Target, the preprotein translocase subunit SecB-like protein from Saprospira grandis: MKLKLSKTIAPEFYLKHVPKATELVEAKLNLGFKQIYPSEQARRFDIQFHLNLLVPEGYELQVVYTAIFSTEEDIDEQFKTSDFPRVNAPAIAYPFLRAFVGQLSLNAGYKALLLPSINFTEFKQ

Starting nanobody (VHH): EVQLVESGGGLVQAGGSLRLSCVASGITDGLNQMAWYRQPPGNERDWVATIKDRIAIYADSVKGRFTVSRDNAKNTLYLQMNSLEPEDTATYYCWDHDRKIWGQGTLVTVSS

Predicted complex (target, then binder):
């Protein structure tokens, strides 16, 4: 089945001064994602990332990032348990989140945050 | 030839701490994205933590207990393991993402 990334949107994010974060040696990244299957939409599902970064420059960055996918065929239970929504879709969407984070940090006046590459076959949550 | 050599493994009681080291040799252009993996006895190799530049990310099972860090001047990657549990028993491997090179591993045994 072919997946098409239709849109990305960041419905919620903030960057907040956190002086205590200057005690860190390395930035701490917490990243998770979930699948959302809207009712009444047989060929759409979303991947929603939740990202939190605590950064030694003294700030916290939190991002909710939604990647909207469409499919060529109706989504069934076999699809939902497959690697398409669990591995392929997040792998397709993640580079957009990475770019968003890099741009956001840079535009806020900090050194651009370059998120690591992630193997979603191993990133099980 | 680039090689990764882990050290610091051993036997420790539950609740204890260990610090692993991974020394990269034969490096001419530094380290970029590095990771720790572990292979419990009789099981597959599991991802533990990744570090790139100044950003670290952890598997849920080790969050709050493990800390990855690096010393770029020494081309050395570290894994500080606190509050160890018997489930942490495994051979721990260092991974260089860009070069696709594994270390030989260091055994950690956590007794109850």
């Amino acid at each position: 089945m072919k997946l098409k990334l239709s849109k990305t949107i960041a419905p919620e994010f903030y960057l907040k001064h956190v002086p205590k974060a200057t005690e860190l040696v390395e930035a701490k990244l917490n990243l998770g994602f979930k699948q959302i299957y809207p009712s009444e939409q047989a060929r759409r599902f979303d991947i929603q990332f939740h990202l939190n970064l605590l950064v030694p420059e003294g700030y916290e960055l939190q991002v909710v990032y939604t990647a909207i996918f469409s499919t060529e065929e109706d989504i069934d239970e076999q699809f939902k348990t497959s690697d398409f929504p669990r591995v392929n879709a997040p792998a397709i969407a993640y580079p957009f989140l990475r770019a968003f984070v890099g741009q956001l940090s840079l535009n806020a006046g900090y050194k651009a945050l370059l998120l690591p590459s992630i193997n979603f076959t191993e990133f099980k949550q | 030839e680039v090689q990764l050599v882990e050290s610091g493994g051993g036997l420790v009681q539950a609740g204890g701490s260990l610090r692993l080291s991974c020394v990269a040799s034969g490096i001419t252009d530094g380290l970029n994205q590095m990771a720790w993996y572990r292979q419990p006895p009789g099981n597959e190799r599991d991802w533990v933590a990744t570090i790139k530049d100044r950003i670290a990310i952890y598997a849920d099972s080790v969050k709050g207990r493990f800390t990855v860090s690096r010393d770029n001047a020494k081309n050395t990657l570290y894994l500080q393991m606190n509050s160890l549990e018997p489930e942490d028993t495994a051979t721990y491997y260092c991974w260089d993402h860009d070069r696709k090179i594994w270390g030989q591993g260091t055994l950690v045994t956590v007794s109850s």

The target site comprises strand residues Ala27 to Leu31 and Leu53, helix residue Arg98, and loop residues including Glu26, Lys111, Leu113 to Ile118 and Glu122 to Lys124. The nanobody meets it mainly through CDR2, with contributions from CDR1 and the framework. Numbering is sequential along each chain rather than by an antibody scheme. All structures and binding effects described here are computed, not measured. Each step makes a swap in the incumbent, the best design so far, and is compared with it.

In the first step, A56T in CDR2, predicted affinity falls sharply. The binder's Ala56 forms backbone hydrogen bonds with target Ala27 and Leu29, as in strand pairing. The variant has no reliable pose, but a branched side chain may fit poorly where the backbones meet.

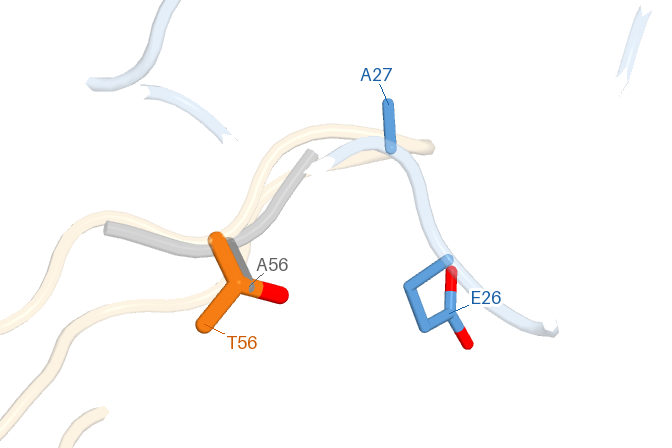
A56T overlaid on the earlier design's pose near target Glu26 and Ala27, with the old side chain gray, the new one orange and target residues blue. Dashes in these pictures mark polar contacts in a single prediction; the text follows the consensus of the predictions, so the two can differ.

With A56Q, computed binding goes down steeply. Glutamine is longer and more flexible than threonine, yet it too leaves the complex without a dependable model.

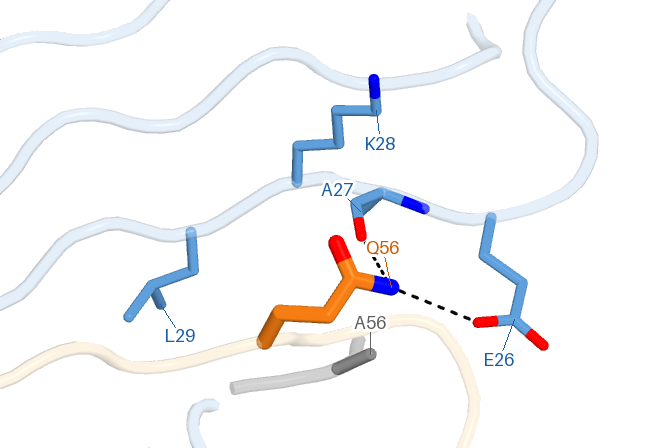
A56Q beside target Glu26 to Leu29.

A56W is predicted to bind much more weakly. No convincing pose emerges, and the large indole ring plausibly obstructs the backbone pairing that alanine allows.

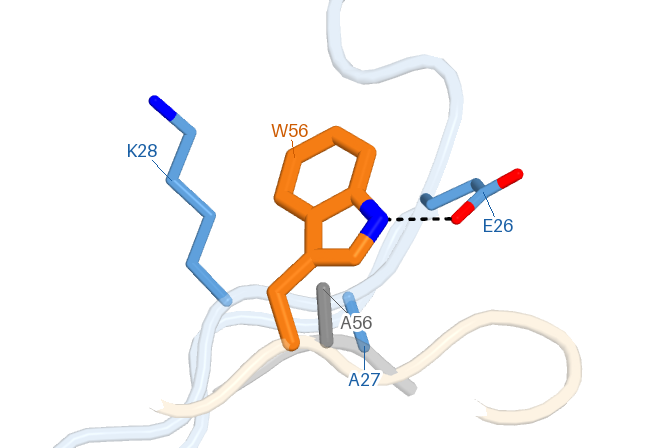
A56W beside target Glu26, Ala27 and Lys28.

For D53P in CDR2, the predicted effect is strongly negative. Asp53 only grazes target Glu26 and Lys111, so there is little direct contact to lose. Proline may distort the loop, although the variant's placement is too uncertain to tell.

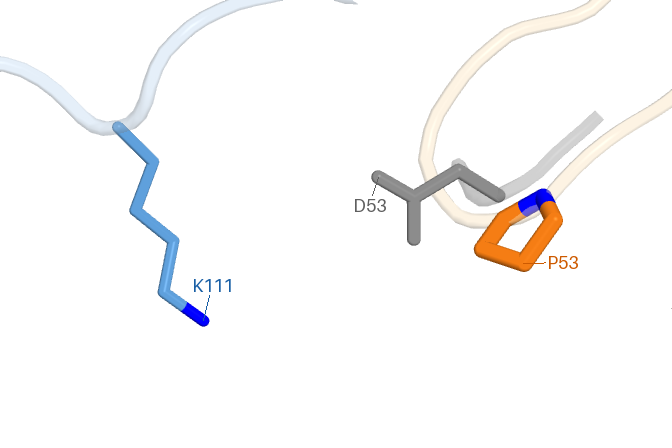
D53P near target Lys111.

T50W makes predicted affinity fall a long way. Thr50 of CDR2 rests against target Pro116, and tryptophan gives no credible pose, which suggests too little room for its ring.

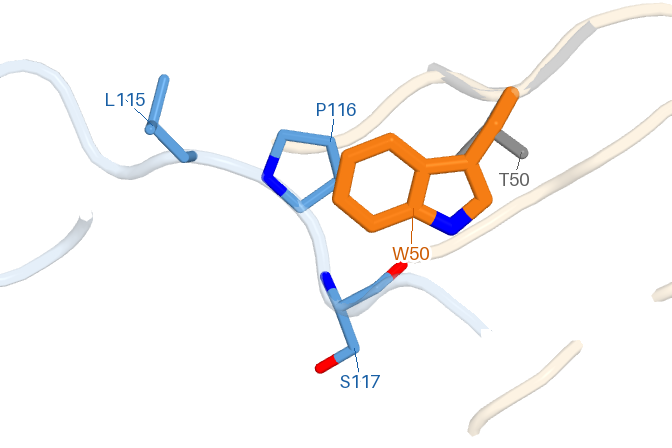
T50W overlaid on the earlier pose, with target Leu115, Pro116 and Ser117.

After Y58F in CDR2, computed binding goes down markedly. Tyr58 has no persistent contact with the target, so the contacts do not explain why removing its hydroxyl leaves the pose unresolved.

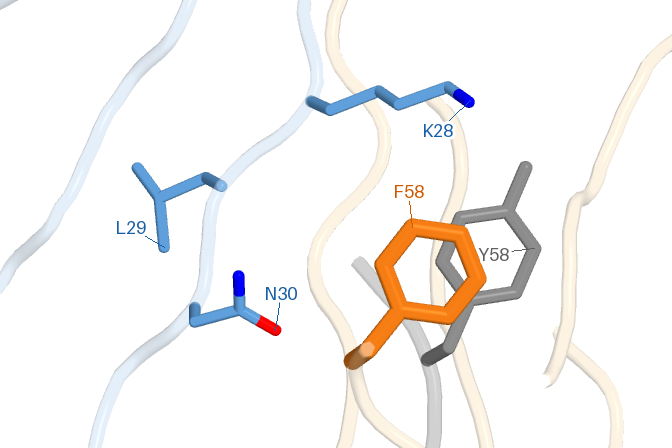
Y58F near target Lys28, Leu29 and Asn30.

D53E leaves predicted affinity about level. The longer glutamate keeps the negative charge and lies against target Leu114, but this contact brings no evident benefit. The starting design remains the incumbent.

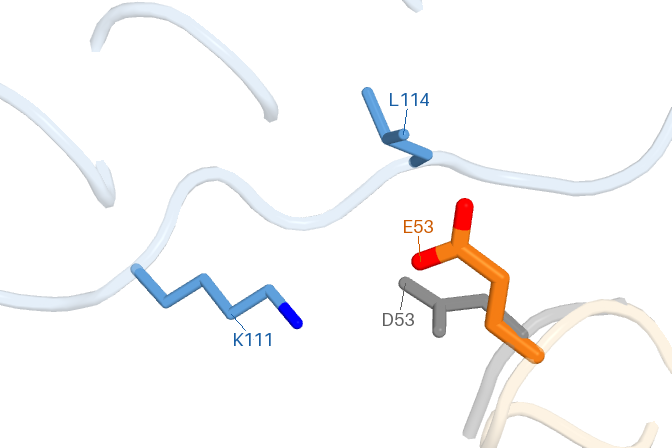
D53E with target Lys111 and Leu114.

The I57V variant is predicted to bind more weakly. Ile57 of CDR2 touches target Leu29, Leu31 and Phe123, whereas valine, one carbon smaller, reaches only Leu29. A salt bridge appears between binder Asp46 and target Lys124, but it apparently cannot offset the reduced hydrophobic packing.

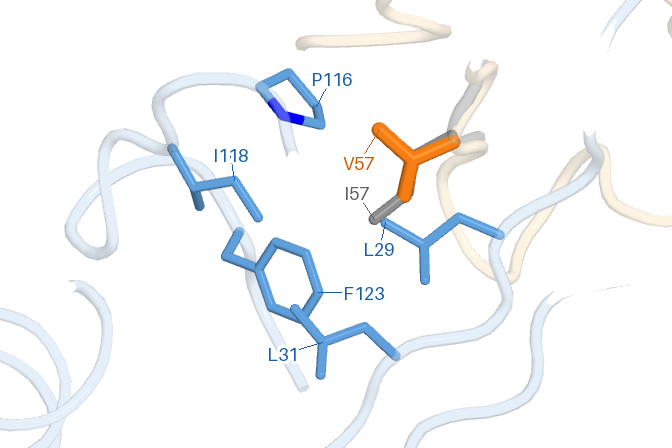
I57V among target Leu29, Leu31 and Phe123.

With K52R in CDR2, predicted affinity rises. Lys52 lies against target Leu114 and Pro116. Arginine gives up Leu114, keeps Pro116 and hydrogen-bonds to the backbone of Leu115. The bond from its longer, donor-rich side chain probably outweighs the cost of approaching the target's similarly charged Arg98. This variant becomes the incumbent.

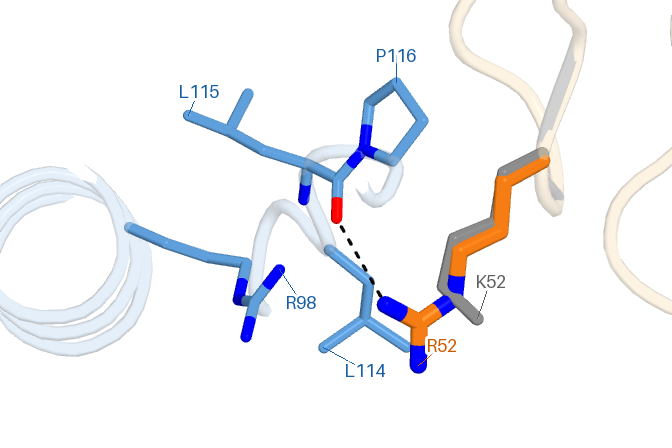
K52R with target Arg98, Leu114, Leu115 and Pro116.

For I55M in CDR2, computed binding goes down. Ile55 sits among target Leu29, Leu113, Leu114 and Leu115. Methionine trades Leu29 and Leu113 for target Ala27 and Leu53, and binder Arg54 is no longer near the positive charge of target Lys111. Despite that possible relief, compact, branched isoleucine seems to fit the leucine cluster better than a flexible chain.

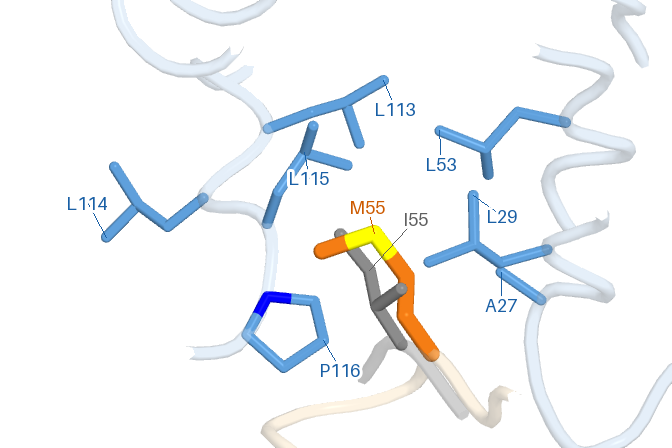
I55M among target Ala27, Leu29, Leu53 and Leu113 to Leu115.

A56T, now on the K52R background, has a negative predicted effect. Threonine preserves the backbone bonds to target Ala27 and Leu29, adds a hydrogen bond to the Ala27 backbone and touches Glu26. These additions do not explain the decline, which may reflect the cost of accommodating a larger side chain.

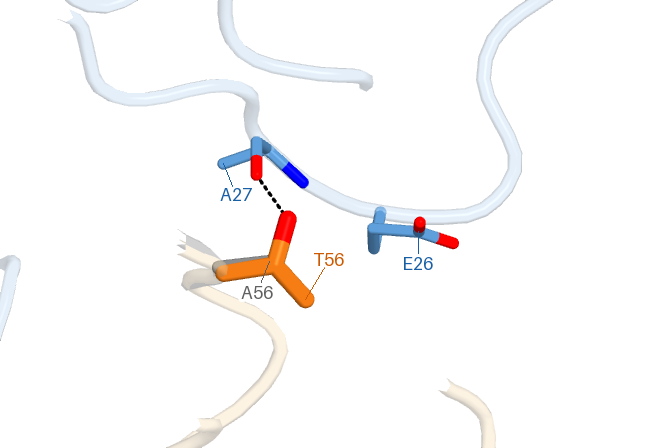
A56T beside target Glu26 and Ala27.

I57D is predicted to bind far more weakly. In the incumbent, Ile57 contacts target Leu29 and Phe123. Aspartate yields no trustworthy pose, consistent with the penalty for placing a charge against a hydrophobic surface.

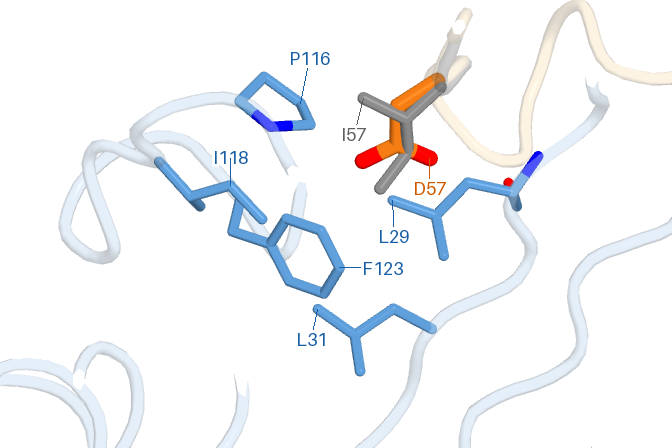
I57D overlaid on the earlier pose, with target Leu29, Leu31 and Phe123.

With Q33F in CDR1, predicted affinity falls substantially. Gln33 lies along target Pro116 and Ser117 and hydrogen-bonds to the Ser117 backbone. The bulkier phenyl ring cannot make that bond, which may be why the variant lacks a well-defined pose.

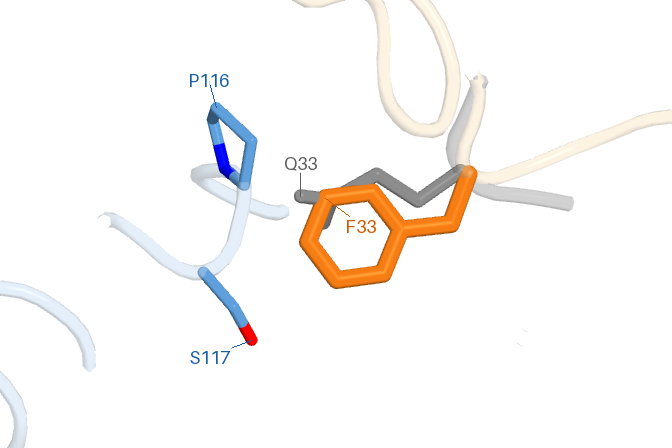
Q33F overlaid on the earlier pose, with target Pro116 and Ser117.

After Y58D, computed binding goes up by a wide margin. Neither tyrosine nor aspartate holds a lasting target contact, and the differences appear elsewhere. In the framework, Lys63 regains a hydrogen bond to target Asn30 seen in the starting design, while Ser69 touches target Glu26 and Arg70 forms a backbone hydrogen bond with it. Binder Arg54 loses both its salt bridge to target Glu57 and its proximity to Lys111, and binder Ile57 leaves Phe123. A shift in how the nanobody sits is plausible, but the contacts do not establish the cause. The new incumbent is K52R/Y58D.

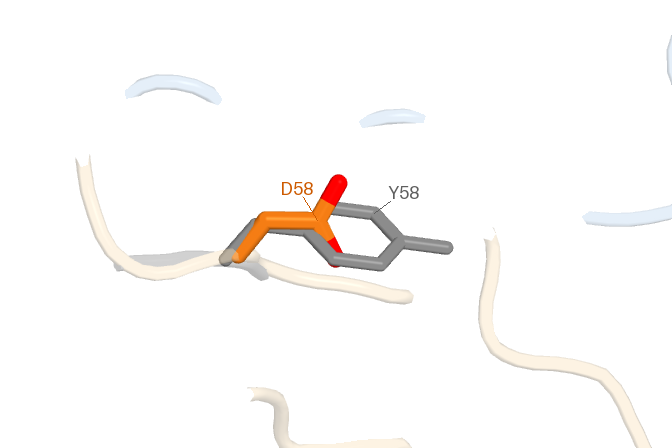
Y58D, with no target residue close enough to be drawn.

On this background, the predicted effect of I55M is strongly negative. Ile55 now contacts target Ala27 as well as Leu29 and Leu113 to Leu115. Methionine gives no reliable pose, again suggesting that shape matters here as well as hydrophobicity.

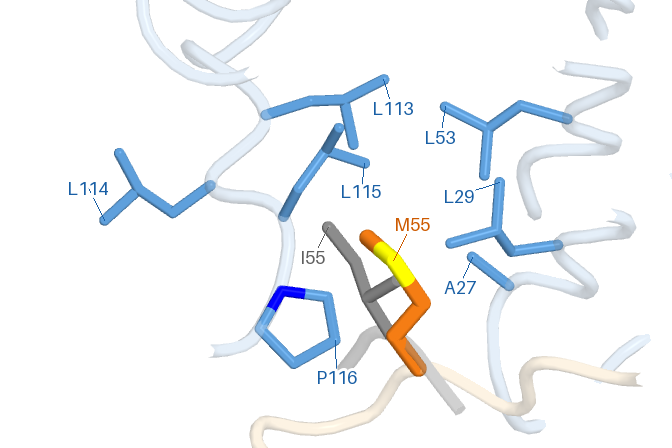
I55M with target Ala27, Leu29, Leu53 and Leu113 to Leu115.

Q33E is predicted to bind more weakly. Glutamate retains glutamine's contacts with target Pro116 and Ser117 and adds a hydrogen bond to Ser117, but binder Thr50 loses touch with Pro116. That loss, or the cost of partly burying a charge, may outweigh the added bond.

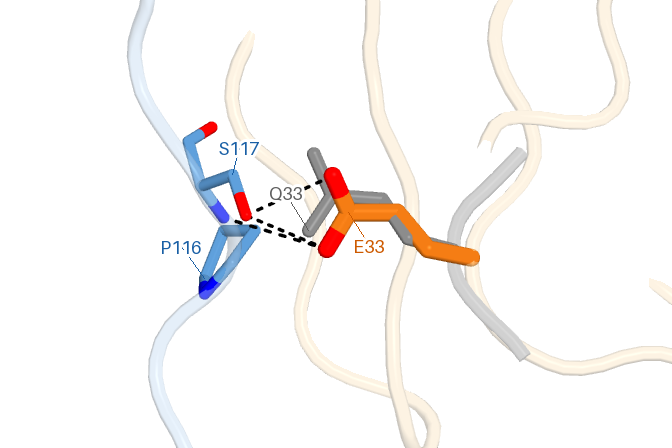
Q33E beside target Pro116 and Ser117.

When A56Q is made in K52R/Y58D, predicted affinity falls steeply. The backbone pairing with target Ala27 and Leu29 survives and binder Ile57 recovers Phe123, but Arg70 loses its bond to target Glu26. The longer side chain may disturb that edge of the interface.

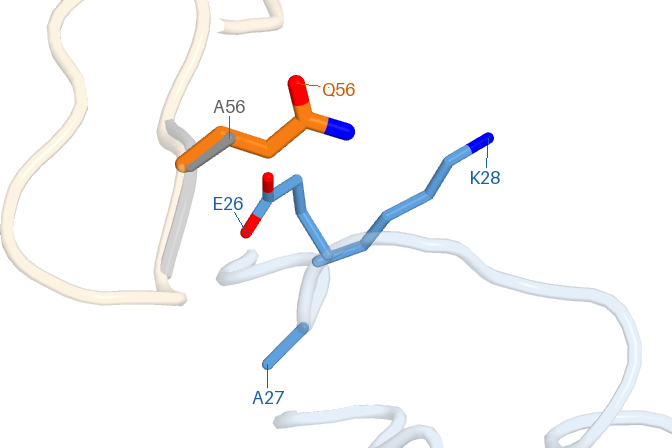
A56Q beside target Glu26, Ala27 and Lys28.

With A56S, computed binding goes down. Serine also keeps the backbone pairing, but binder Ser69 and Arg70 both lose contact with target Glu26. Even an added hydroxyl appears to be unfavorable at this position.

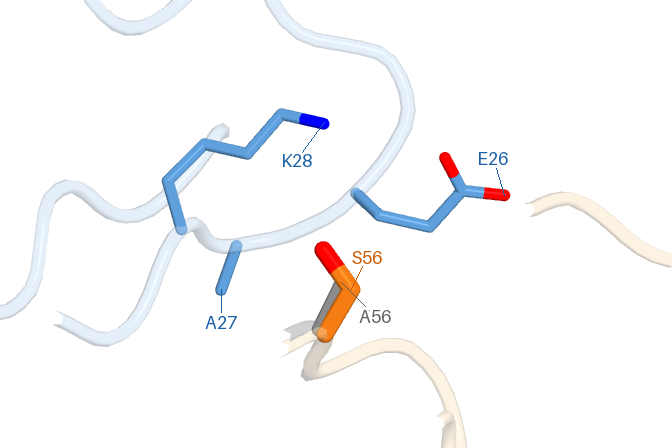
A56S beside target Glu26, Ala27 and Lys28.

For I51Y in CDR2, the predicted effect is large and negative. Ile51 rests on target Glu26. The tyrosine variant cannot be placed with confidence, perhaps because its ring crowds that residue or reshapes CDR2.

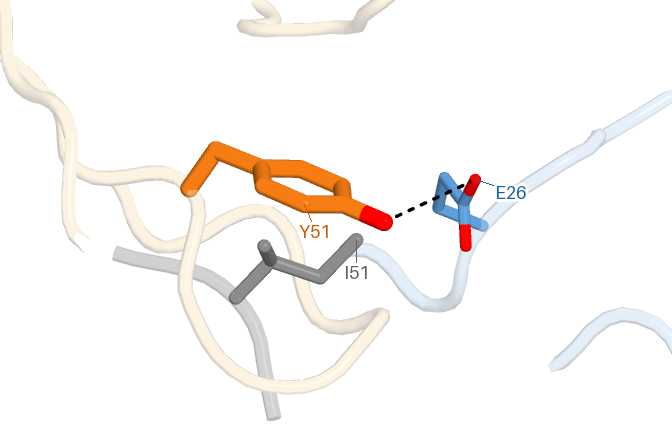
I51Y near target Glu26.

The best design overall is K52R/Y58D, which has a confidently modelled interface and is predicted to bind far more tightly than the starting nanobody.

Final sequence: EVQLVESGGGLVQAGGSLRLSCVASGITDGLNQMAWYRQPPGNERDWVATIRDRIAIDADSVKGRFTVSRDNAKNTLYLQMNSLEPEDTATYYCWDHDRKIWGQGTLVTVSS

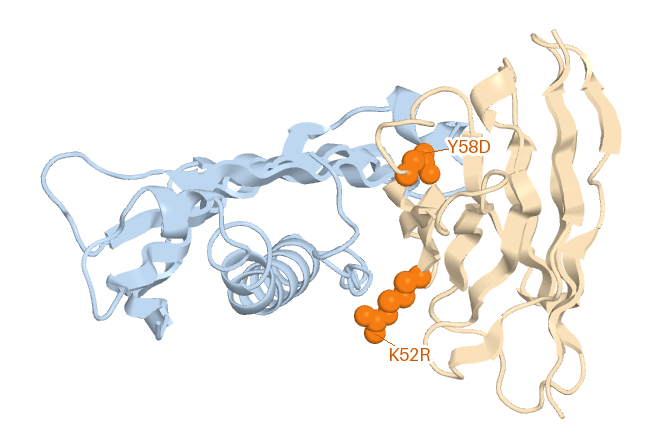
The final complex, with the target pale blue, the binder pale orange and the side chains changed by K52R/Y58D as orange spheres.

Against this target, the predictions favor a CDR2 whose backbone pairs with target Ala27 and Leu29 through binder positions 54 and 56. Position 56 does best with alanine, ahead of serine, threonine, glutamine and tryptophan. On either side, isoleucine is preferred, at 55 for the target's leucine cluster and at 57 for Leu29. Along the target loop from Leu115 to Ser117, the models favor side chains that can hydrogen-bond to the backbone, namely arginine at binder position 52 and neutral glutamine at 33, with compact Thr50 against Pro116. Aspartate is preferred over either aromatic residue tried at 58, apparently for indirect reasons.

Around this core, the final model has binder Tyr37 and Trp47 against target Glu122, with Trp47 also on Phe123. Salt bridges join binder Asp46 to target Lys124 and binder Asp53 to target Lys111, while binder Ile51, Ser69 and Arg70 engage target Glu26. The predictions argue against aromatic rings at binder positions 33, 50 and 51, negative charge at 33 and 57, a smaller side chain at 57, proline at 53, methionine at 55 and anything larger than alanine at 56.